A proline, set between an arginine and a lysine in a loop, marked one side of the binding site, while helices bearing both charged and hydrophobic side chains made up the rest. The site belonged to Cmr5, a protein of type III-B CRISPR systems, and the binder was a nanobody of 124 residues. All the structures and outcomes here were computer predictions of binding, with nothing measured.

The target sequence: MSKLAELFENEAIKDFGKALRRALRIGEDYSSLVELEYVESKEQFVEAIKRFLRRYETLAKKGYKGKPLTRPKETSLVELMRLVDEYGVKLVRSALISYTLVKGGEENE

The starting nanobody: QVQLVESVGGLVQPGDSLRLSCAASGPDFDLYSFAWFRQVPGKEREFVSHIFVSGRIKYADSVEGRFTISRDSAKRTVYLQMNTLAPEDTAAYYCAAREDLWSEDFSPSGYSSWGQGTLVTVSS

Predicted starting complex, target first:
């Protein structure tokens, strides 16, 4: 059982990964992924997430096909920070980026 | 679980500026949103301003354009810059915190942590 496989099953990774994917595909938010790729510290990771949340708030209210987008939960943000402490920033950012870019569960989710 | 301590306030003249700071201690400063409230004796606490985790900001109508809230993660401090002060701004000012990303409800009951308050007096 790999650490990356554990992260992909984590609900906070899924919650933020799905939000990042919606932002990318619906809002063309490439900036959030570029910022995450370059984070090297917990502080940089948190600042990248804050900037993403700011952009996502506007996109989520604007919505898609008449419906607002689901917003990530506070409990997921708390869990992300715990994961950074446990696994390190590089592995967590890689899990988020990979989840965002991997096409998964379109018919099953 | 975050502990909040406001700076010393002051006595100022109408038209003056004053900056309050709120030192936050405890874990996870970046997971909190913060607000300033104020209270005149005999009245309920009044919402002044809120800064979200994302950096988005909300002001009460009575202070918008005159007051500025900000946060500094490196110093774990929240600020309230108060410009063009008037006698009606005289109050005890409190900083407050909550763990919430999105709520637009700024009732005092929604905040879990509070500072002790600091008095700002604008002479009449």

Residues were numbered sequentially along each chain, not by an antibody scheme. At the start, the nanobody's CDR1 lay against the target's Val46, Lys50, Leu77 and Val78, its CDR2 followed the helix from Lys50 to Glu57, and its CDR3 reached the loop around Pro72. Every substitution was in the nanobody, and each mutant was built from and compared with the reference, meaning the best design up to that point.

The first mutant changed leucine 31 to valine in CDR1, where the leucine had rested on the target's Leu77 and Val78. The modelled interface improved, and this became the reference. Valine kept both contacts, while the nanobody's Asp28 gained a salt bridge to the target's Lys42, though it also came near the like-charged Asp85. The shorter side chain may have let the loop settle closer.

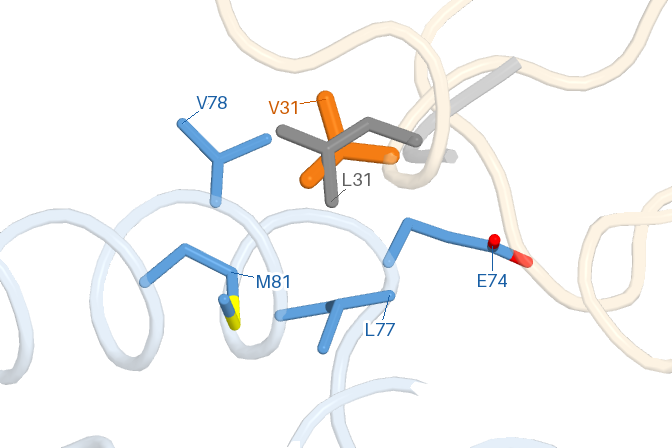
Leucine 31 to valine, with the old side chain in gray, the new in orange, and the target's Glu74, Leu77, Val78 and Met81 in blue. The close-ups each come from a single predicted structure, whose polar contacts are dashed; the text goes by what most predictions agree on, which may be fewer bonds.

Next came serine 54 to lysine and glycine 55 to isoleucine in CDR2, with glutamate 99 to valine in CDR3. The serine had packed against the target's Leu53 and Arg54, the glycine had grazed Arg54, and the glutamate had brushed Glu74 and Val78. The modelled interface deteriorated sharply, leaving no reliable binding position. A lysine beside the target's arginine or added bulk at 55 could have been responsible.

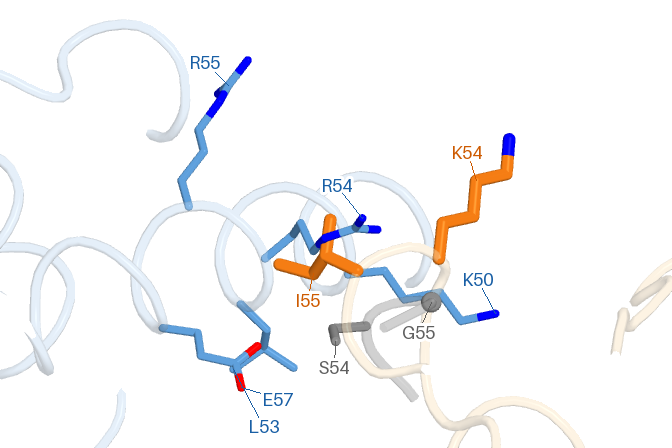
Serine 54 to lysine and glycine 55 to isoleucine, overlaid on the earlier pose near the target's Leu53 and Arg54.

Glycine 55 to tryptophan was tried alone, at that same light contact with the target's Arg54. It was expected to reduce affinity greatly, and the nanobody could not be placed with confidence. Glycine allows backbone angles that other residues resist, so the loop probably needed either that freedom or the empty space.

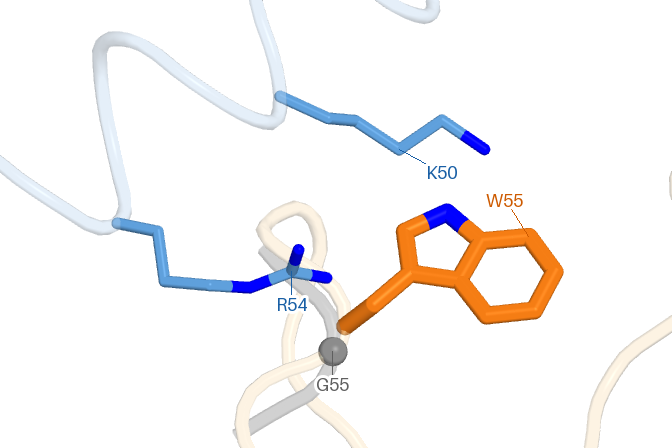
Glycine 55 to tryptophan, with the target's Lys50 and Arg54.

In CDR3, a mutant changed tryptophan 102 to glutamine. The tryptophan had lain against the target's Leu53, Glu57, Arg71, Pro72 and Glu74, hydrogen bonding to the backbone of Pro72 and, through its own backbone, to Glu74. The modelled interface deteriorated severely, and no convincing complex emerged. Glutamine can donate a hydrogen bond, but presumably could not replace a broad ring spanning helix and loop.

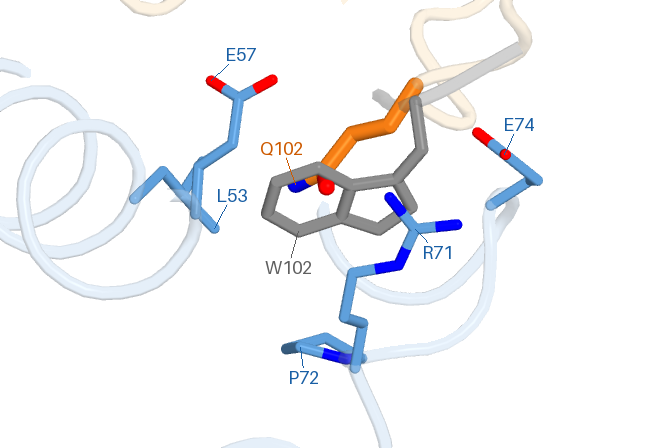
Tryptophan 102 to glutamine, overlaid on the earlier pose among the target's Leu53, Glu57, Arg71, Pro72 and Glu74.

Next door came leucine 101 to valine. This leucine had packed on the target's Glu74 and Leu77, with its backbone hydrogen bonded to Glu74. A large reduction in affinity was predicted, and the binding position became uncertain. Valine is shorter and branches nearer the backbone, so it may have fallen short of Leu77 or disturbed the loop.

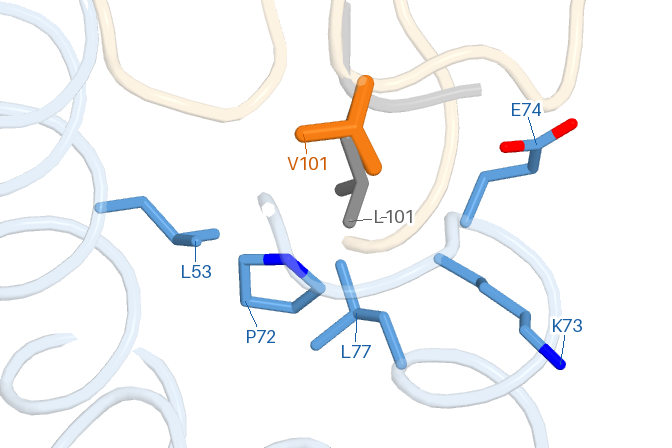
Leucine 101 to valine, near the target's Leu53, Pro72, Glu74 and Leu77.

Another mutant combined aspartate 28 to threonine, serine 54 to aspartate and tyrosine 111 to asparagine. The aspartate had paired with the target's Lys42, the serine had touched Leu53 and Arg54, and the CDR3 tyrosine had made no lasting contact. The modelled interface deteriorated badly, with no dependable pose. Giving up the salt bridge and putting a charge against the target's leucine were both plausible costs.

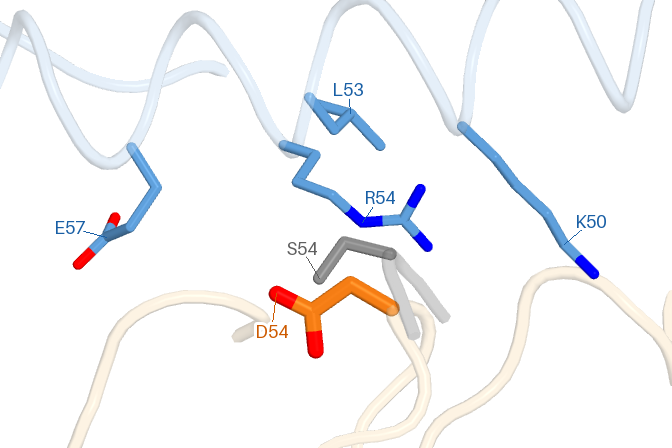
Serine 54 to aspartate, beside the target's Lys50, Leu53, Arg54 and Glu57.

Arginine 56 to valine was paired with aspartate 100 to phenylalanine. The CDR2 arginine had packed and formed a salt bridge with the target's Glu57, close to the like-charged Lys61, while the CDR3 aspartate had sat near the equally negative Glu74. Together they were expected to reduce affinity steeply, and no trustworthy arrangement was found. Any relief from repulsion may have been outweighed by the missing salt bridge or the ring's bulk.

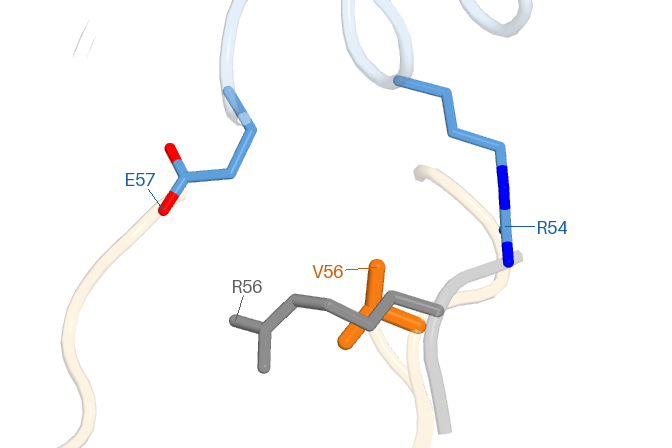
Arginine 56 to valine, with the target's Arg54 and Glu57.

Then came aspartate 28 to glutamate, valine 53 to threonine and serine 54 to glycine. The original residues had met, respectively, the target's Lys42, its Lys50, and its Leu53 and Arg54. The modelled interface deteriorated greatly, and the complex was left unresolved. Modest as each change looked, the two in CDR2 may have weakened the packing along the helix.

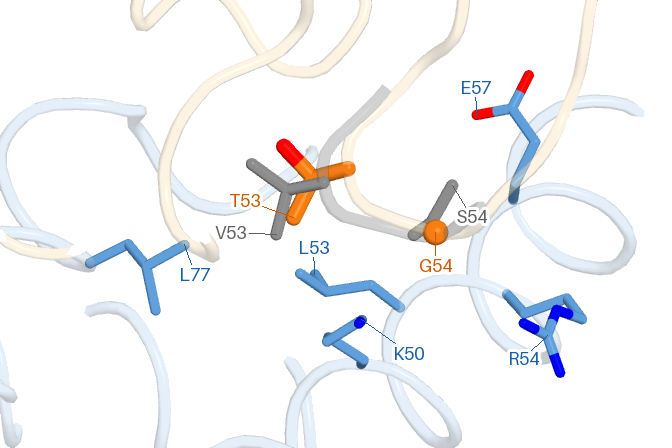
Valine 53 to threonine and serine 54 to glycine, near the target's Lys50, Leu53 and Arg54.

Aspartate 30 to glutamate lengthened a CDR1 residue that had packed on the target's Val46 and Lys50, forming a salt bridge to the lysine near the like-charged Glu47. This was expected to reduce affinity. Glutamate kept those contacts, but the nanobody's framework Ser73 lost its hydrogen bond to the target's Lys50. The extra length perhaps shifted how the lysine was held.

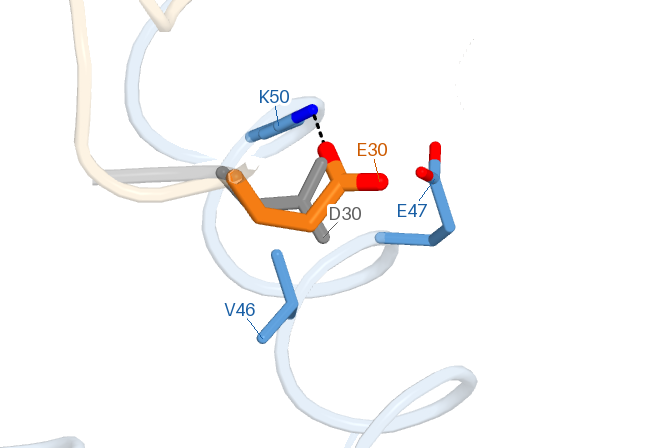
Aspartate 30 to glutamate, facing the target's Val46, Glu47 and Lys50.

Arginine 56 to tyrosine revisited the partner of the target's Glu57, this time alone. The modelled interface deteriorated drastically, and the nanobody found no settled position. Tyrosine offers length and a hydroxyl but no positive charge, which suggested that the salt bridge mattered more than the repulsion from the target's Lys61.

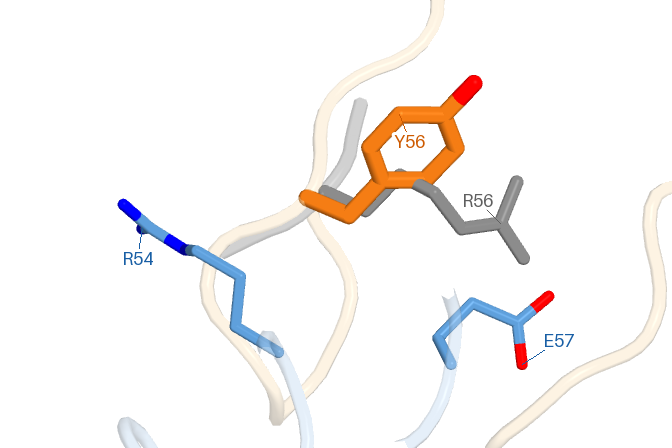
Arginine 56 to tyrosine, beside the target's Arg54 and Glu57.

Tryptophan 102 to tyrosine put a different aromatic ring where the nanobody had bridged the target's Leu53 and Glu57 and its proline loop. The predicted reduction in affinity was large. Tyrosine still touched the target's Arg71 and hydrogen bonded to the backbone of Pro72, but lost the contacts with Leu53, Glu57 and Glu74. Apparently the position needed the breadth of tryptophan as well as a hydrogen bond.

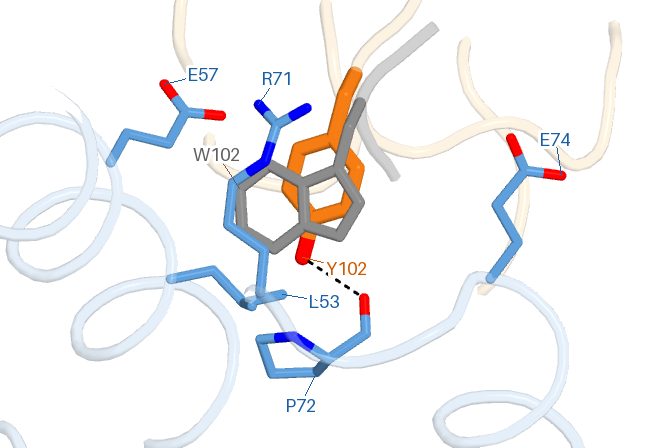
Tryptophan 102 to tyrosine, among the target's Leu53, Glu57, Arg71, Pro72 and Glu74.

The following mutant joined tryptophan 102 to tyrosine, at that same bridging position, with serine 103 to arginine, where the serine had only skimmed the target's Glu74. Against the reference, the modelled interface deteriorated heavily, and no credible pose remained. A positive charge near the glutamate evidently did not make up for the smaller ring.

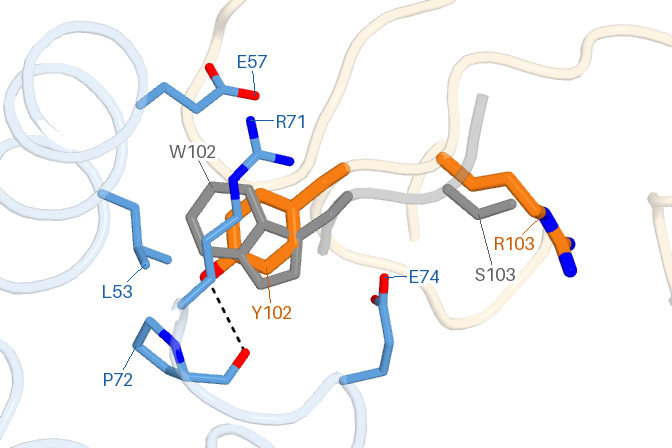
Tryptophan 102 to tyrosine and serine 103 to arginine, near the target's Arg71, Pro72 and Glu74.

Aspartate 30 to tyrosine, serine 54 to threonine and glycine 55 to arginine were made together. The aspartate had held the target's Lys50, the serine had met Leu53 and Arg54, and the glycine had lain just against Arg54. Affinity was expected to fall a long way, and the placement was unreliable. Losing a salt bridge or filling the glycine's space might each have contributed.

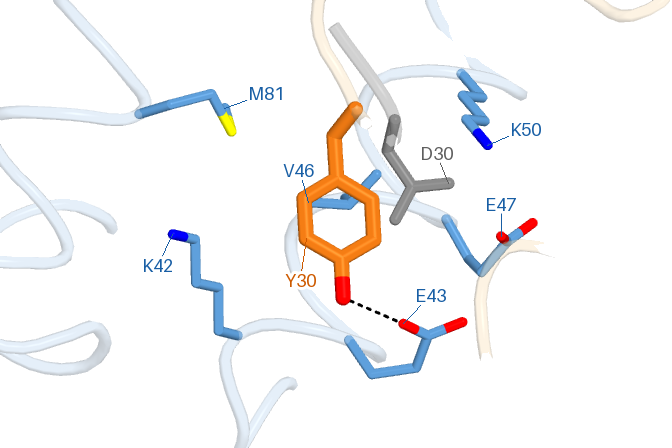
Aspartate 30 to tyrosine, near the target's Val46, Glu47 and Lys50.

In CDR3, glutamate 99 to threonine accompanied aspartate 100 to serine. The glutamate had made slight contact with the target's Glu74 and Val78, and the aspartate had been close to Glu74. The pair was expected to enhance affinity, and both entered the reference. Thr99 packed on the target's Val78, Ser100 hydrogen bonded to Glu74, and the nanobody's Ser54 gained a hydrogen bond to Glu57. Small polar residues probably suited an acidic neighbour better than acids had, though their separate shares were unknown.

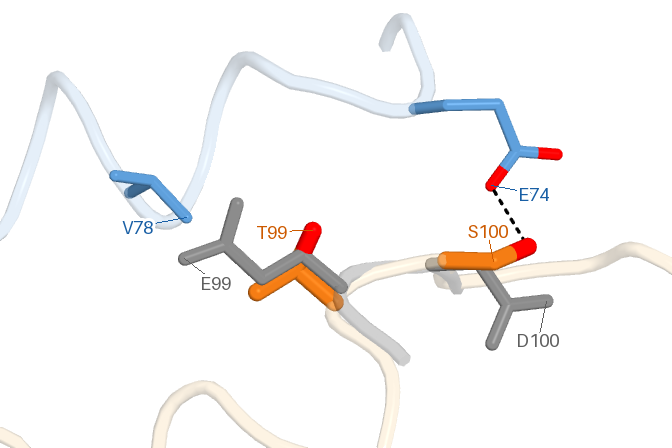
Glutamate 99 to threonine and aspartate 100 to serine, with the target's Glu74 and Val78.

From there, a mutant changed serine 100 to tyrosine and tryptophan 102 to aspartate. The serine had bonded to the target's Glu74, and the tryptophan had stretched from Leu53 to the proline loop. The modelled interface deteriorated profoundly, with no well-defined complex. Aspartate likely both emptied the ring's space and brought negative charge between the target's Glu57 and Glu74.

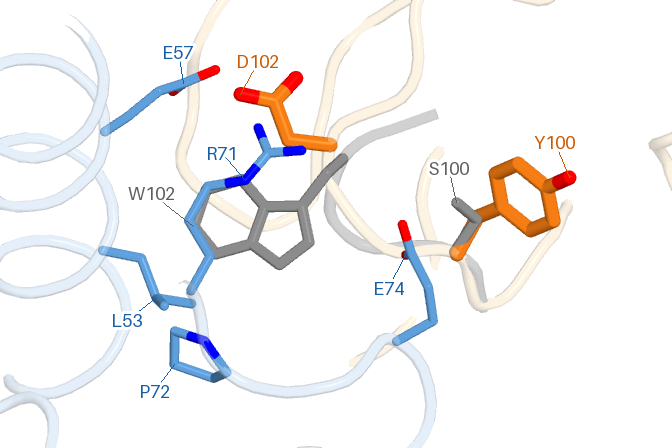
Serine 100 to tyrosine and tryptophan 102 to aspartate, overlaid on the earlier pose near the target's Glu57, Pro72 and Glu74.

Serine 54 to isoleucine came with isoleucine 57 to threonine in CDR2 and glycine 110 to lysine in CDR3. Only the serine had been in steady contact, packing on the target's Leu53 and Arg54 and hydrogen bonding to Glu57. The modelled interface improved, and all three were carried forward. Ile54 kept the packing and exchanged the Glu57 bond for one from its backbone to Arg54, while Thr57 and Lys110 stayed clear of the target. The nanobody's Leu101 gained a backbone-to-backbone bond with Glu74, although its Asp30 and Trp102 lost packing on the target's Lys50 and Pro72, respectively. A larger hydrophobic surface against the helix was a plausible explanation, but isoleucine was never tested alone.

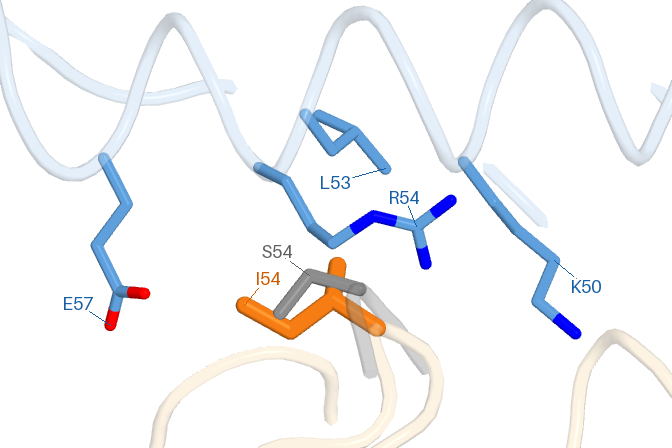
Serine 54 to isoleucine, against the target's Lys50, Leu53, Arg54 and Glu57.

Tyrosine 111 to phenylalanine removed a hydroxyl from a residue with no regular target contact. The modelled interface was essentially unchanged, and the reference stood. Phenylalanine also stayed off the target, and the loss of the new backbone bond from the nanobody's Leu101 carried no evident cost.

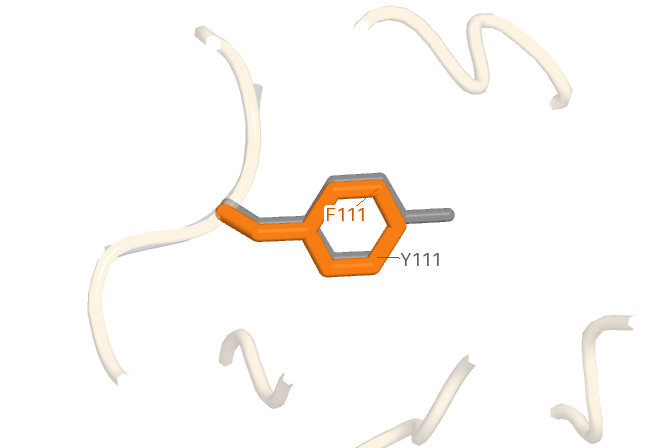
Tyrosine 111 to phenylalanine, with no target residue near enough to draw.

A further mutant combined aspartate 28 to tyrosine, valine 31 to alanine and arginine 56 to phenylalanine. The aspartate and arginine had formed salt bridges with the target's Lys42 and Glu57, and the valine by now covered Leu77, Val78 and Met81. The set was expected to reduce affinity substantially. Tyr28 reached the target's Met81 and Arg82 and hydrogen bonded to Asp85, but Ala31 no longer touched Met81, and Phe56 hardly met Glu57. The new contacts seemingly could not repay the lost salt bridges and packing.

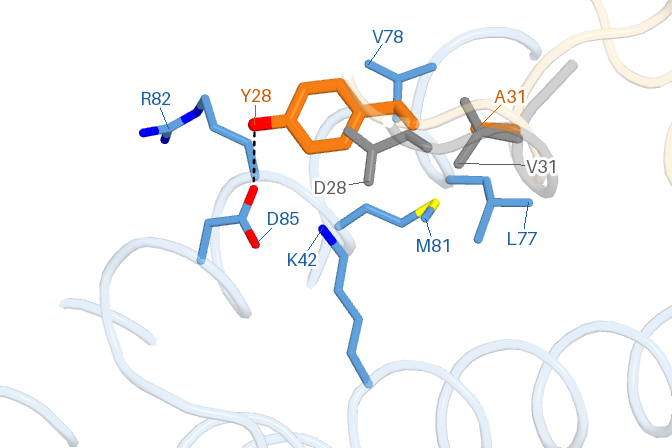
Aspartate 28 to tyrosine and valine 31 to alanine, with the target's Lys42, Leu77, Val78, Met81, Arg82 and Asp85.

Tyrosine 111 to phenylalanine was also combined with serine 112 to alanine, another CDR3 position without sustained target contact. Predicted affinity stayed about level, so neither was adopted. Both new residues remained outside the interface, which probably explained why they mattered so little.

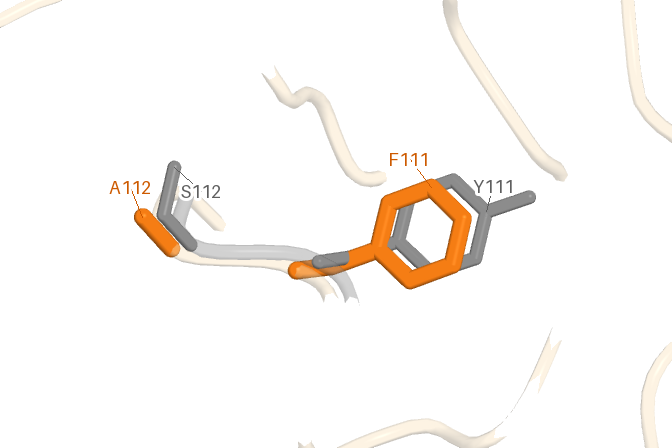
Tyrosine 111 to phenylalanine and serine 112 to alanine, with no target residue within drawing range.

The best design overall therefore carried Val31, Ile54, Thr57, Thr99, Ser100 and Lys110. Its interface was confidently modelled, and it was expected to have much higher affinity than the starting nanobody.

Its sequence: QVQLVESVGGLVQPGDSLRLSCAASGPDFDVYSFAWFRQVPGKEREFVSHIFVIGRTKYADSVEGRFTISRDSAKRTVYLQMNTLAPEDTAAYYCAARTSLWSEDFSPSKYSSWGQGTLVTVSS

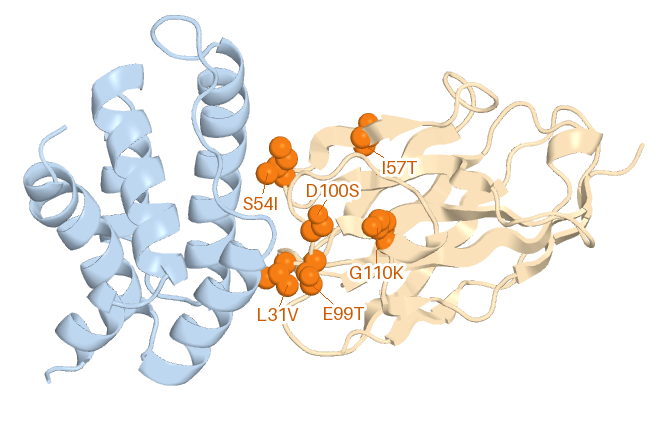
The final complex, with the target in pale blue, the nanobody in pale orange, and side chains that differ from the start as orange spheres.

For this target, the predictions favored a nanobody with Trp102 spanning the target's Leu53, Glu57 and proline loop, and Leu101 against Glu74 and Leu77. They favored opposite charges along the helices: Arg56 for the target's Glu57, the short Asp30 for its Lys50 and, less certainly, Asp28 for its Lys42. Hydrophobic patches suited branched side chains, with Val31 on the target's Leu77, Val78 and Met81 and probably Ile54 on its Leu53 and Arg54. Near the target's Glu74, small neutral polar residues at nanobody positions 99 and 100 were preferred to a pair of acids. The changes to avoid in the nanobody, by these predictions, were shrinking Trp102 or Leu101, removing the charge of Arg56, lengthening Asp30, and putting bulk in place of Gly55.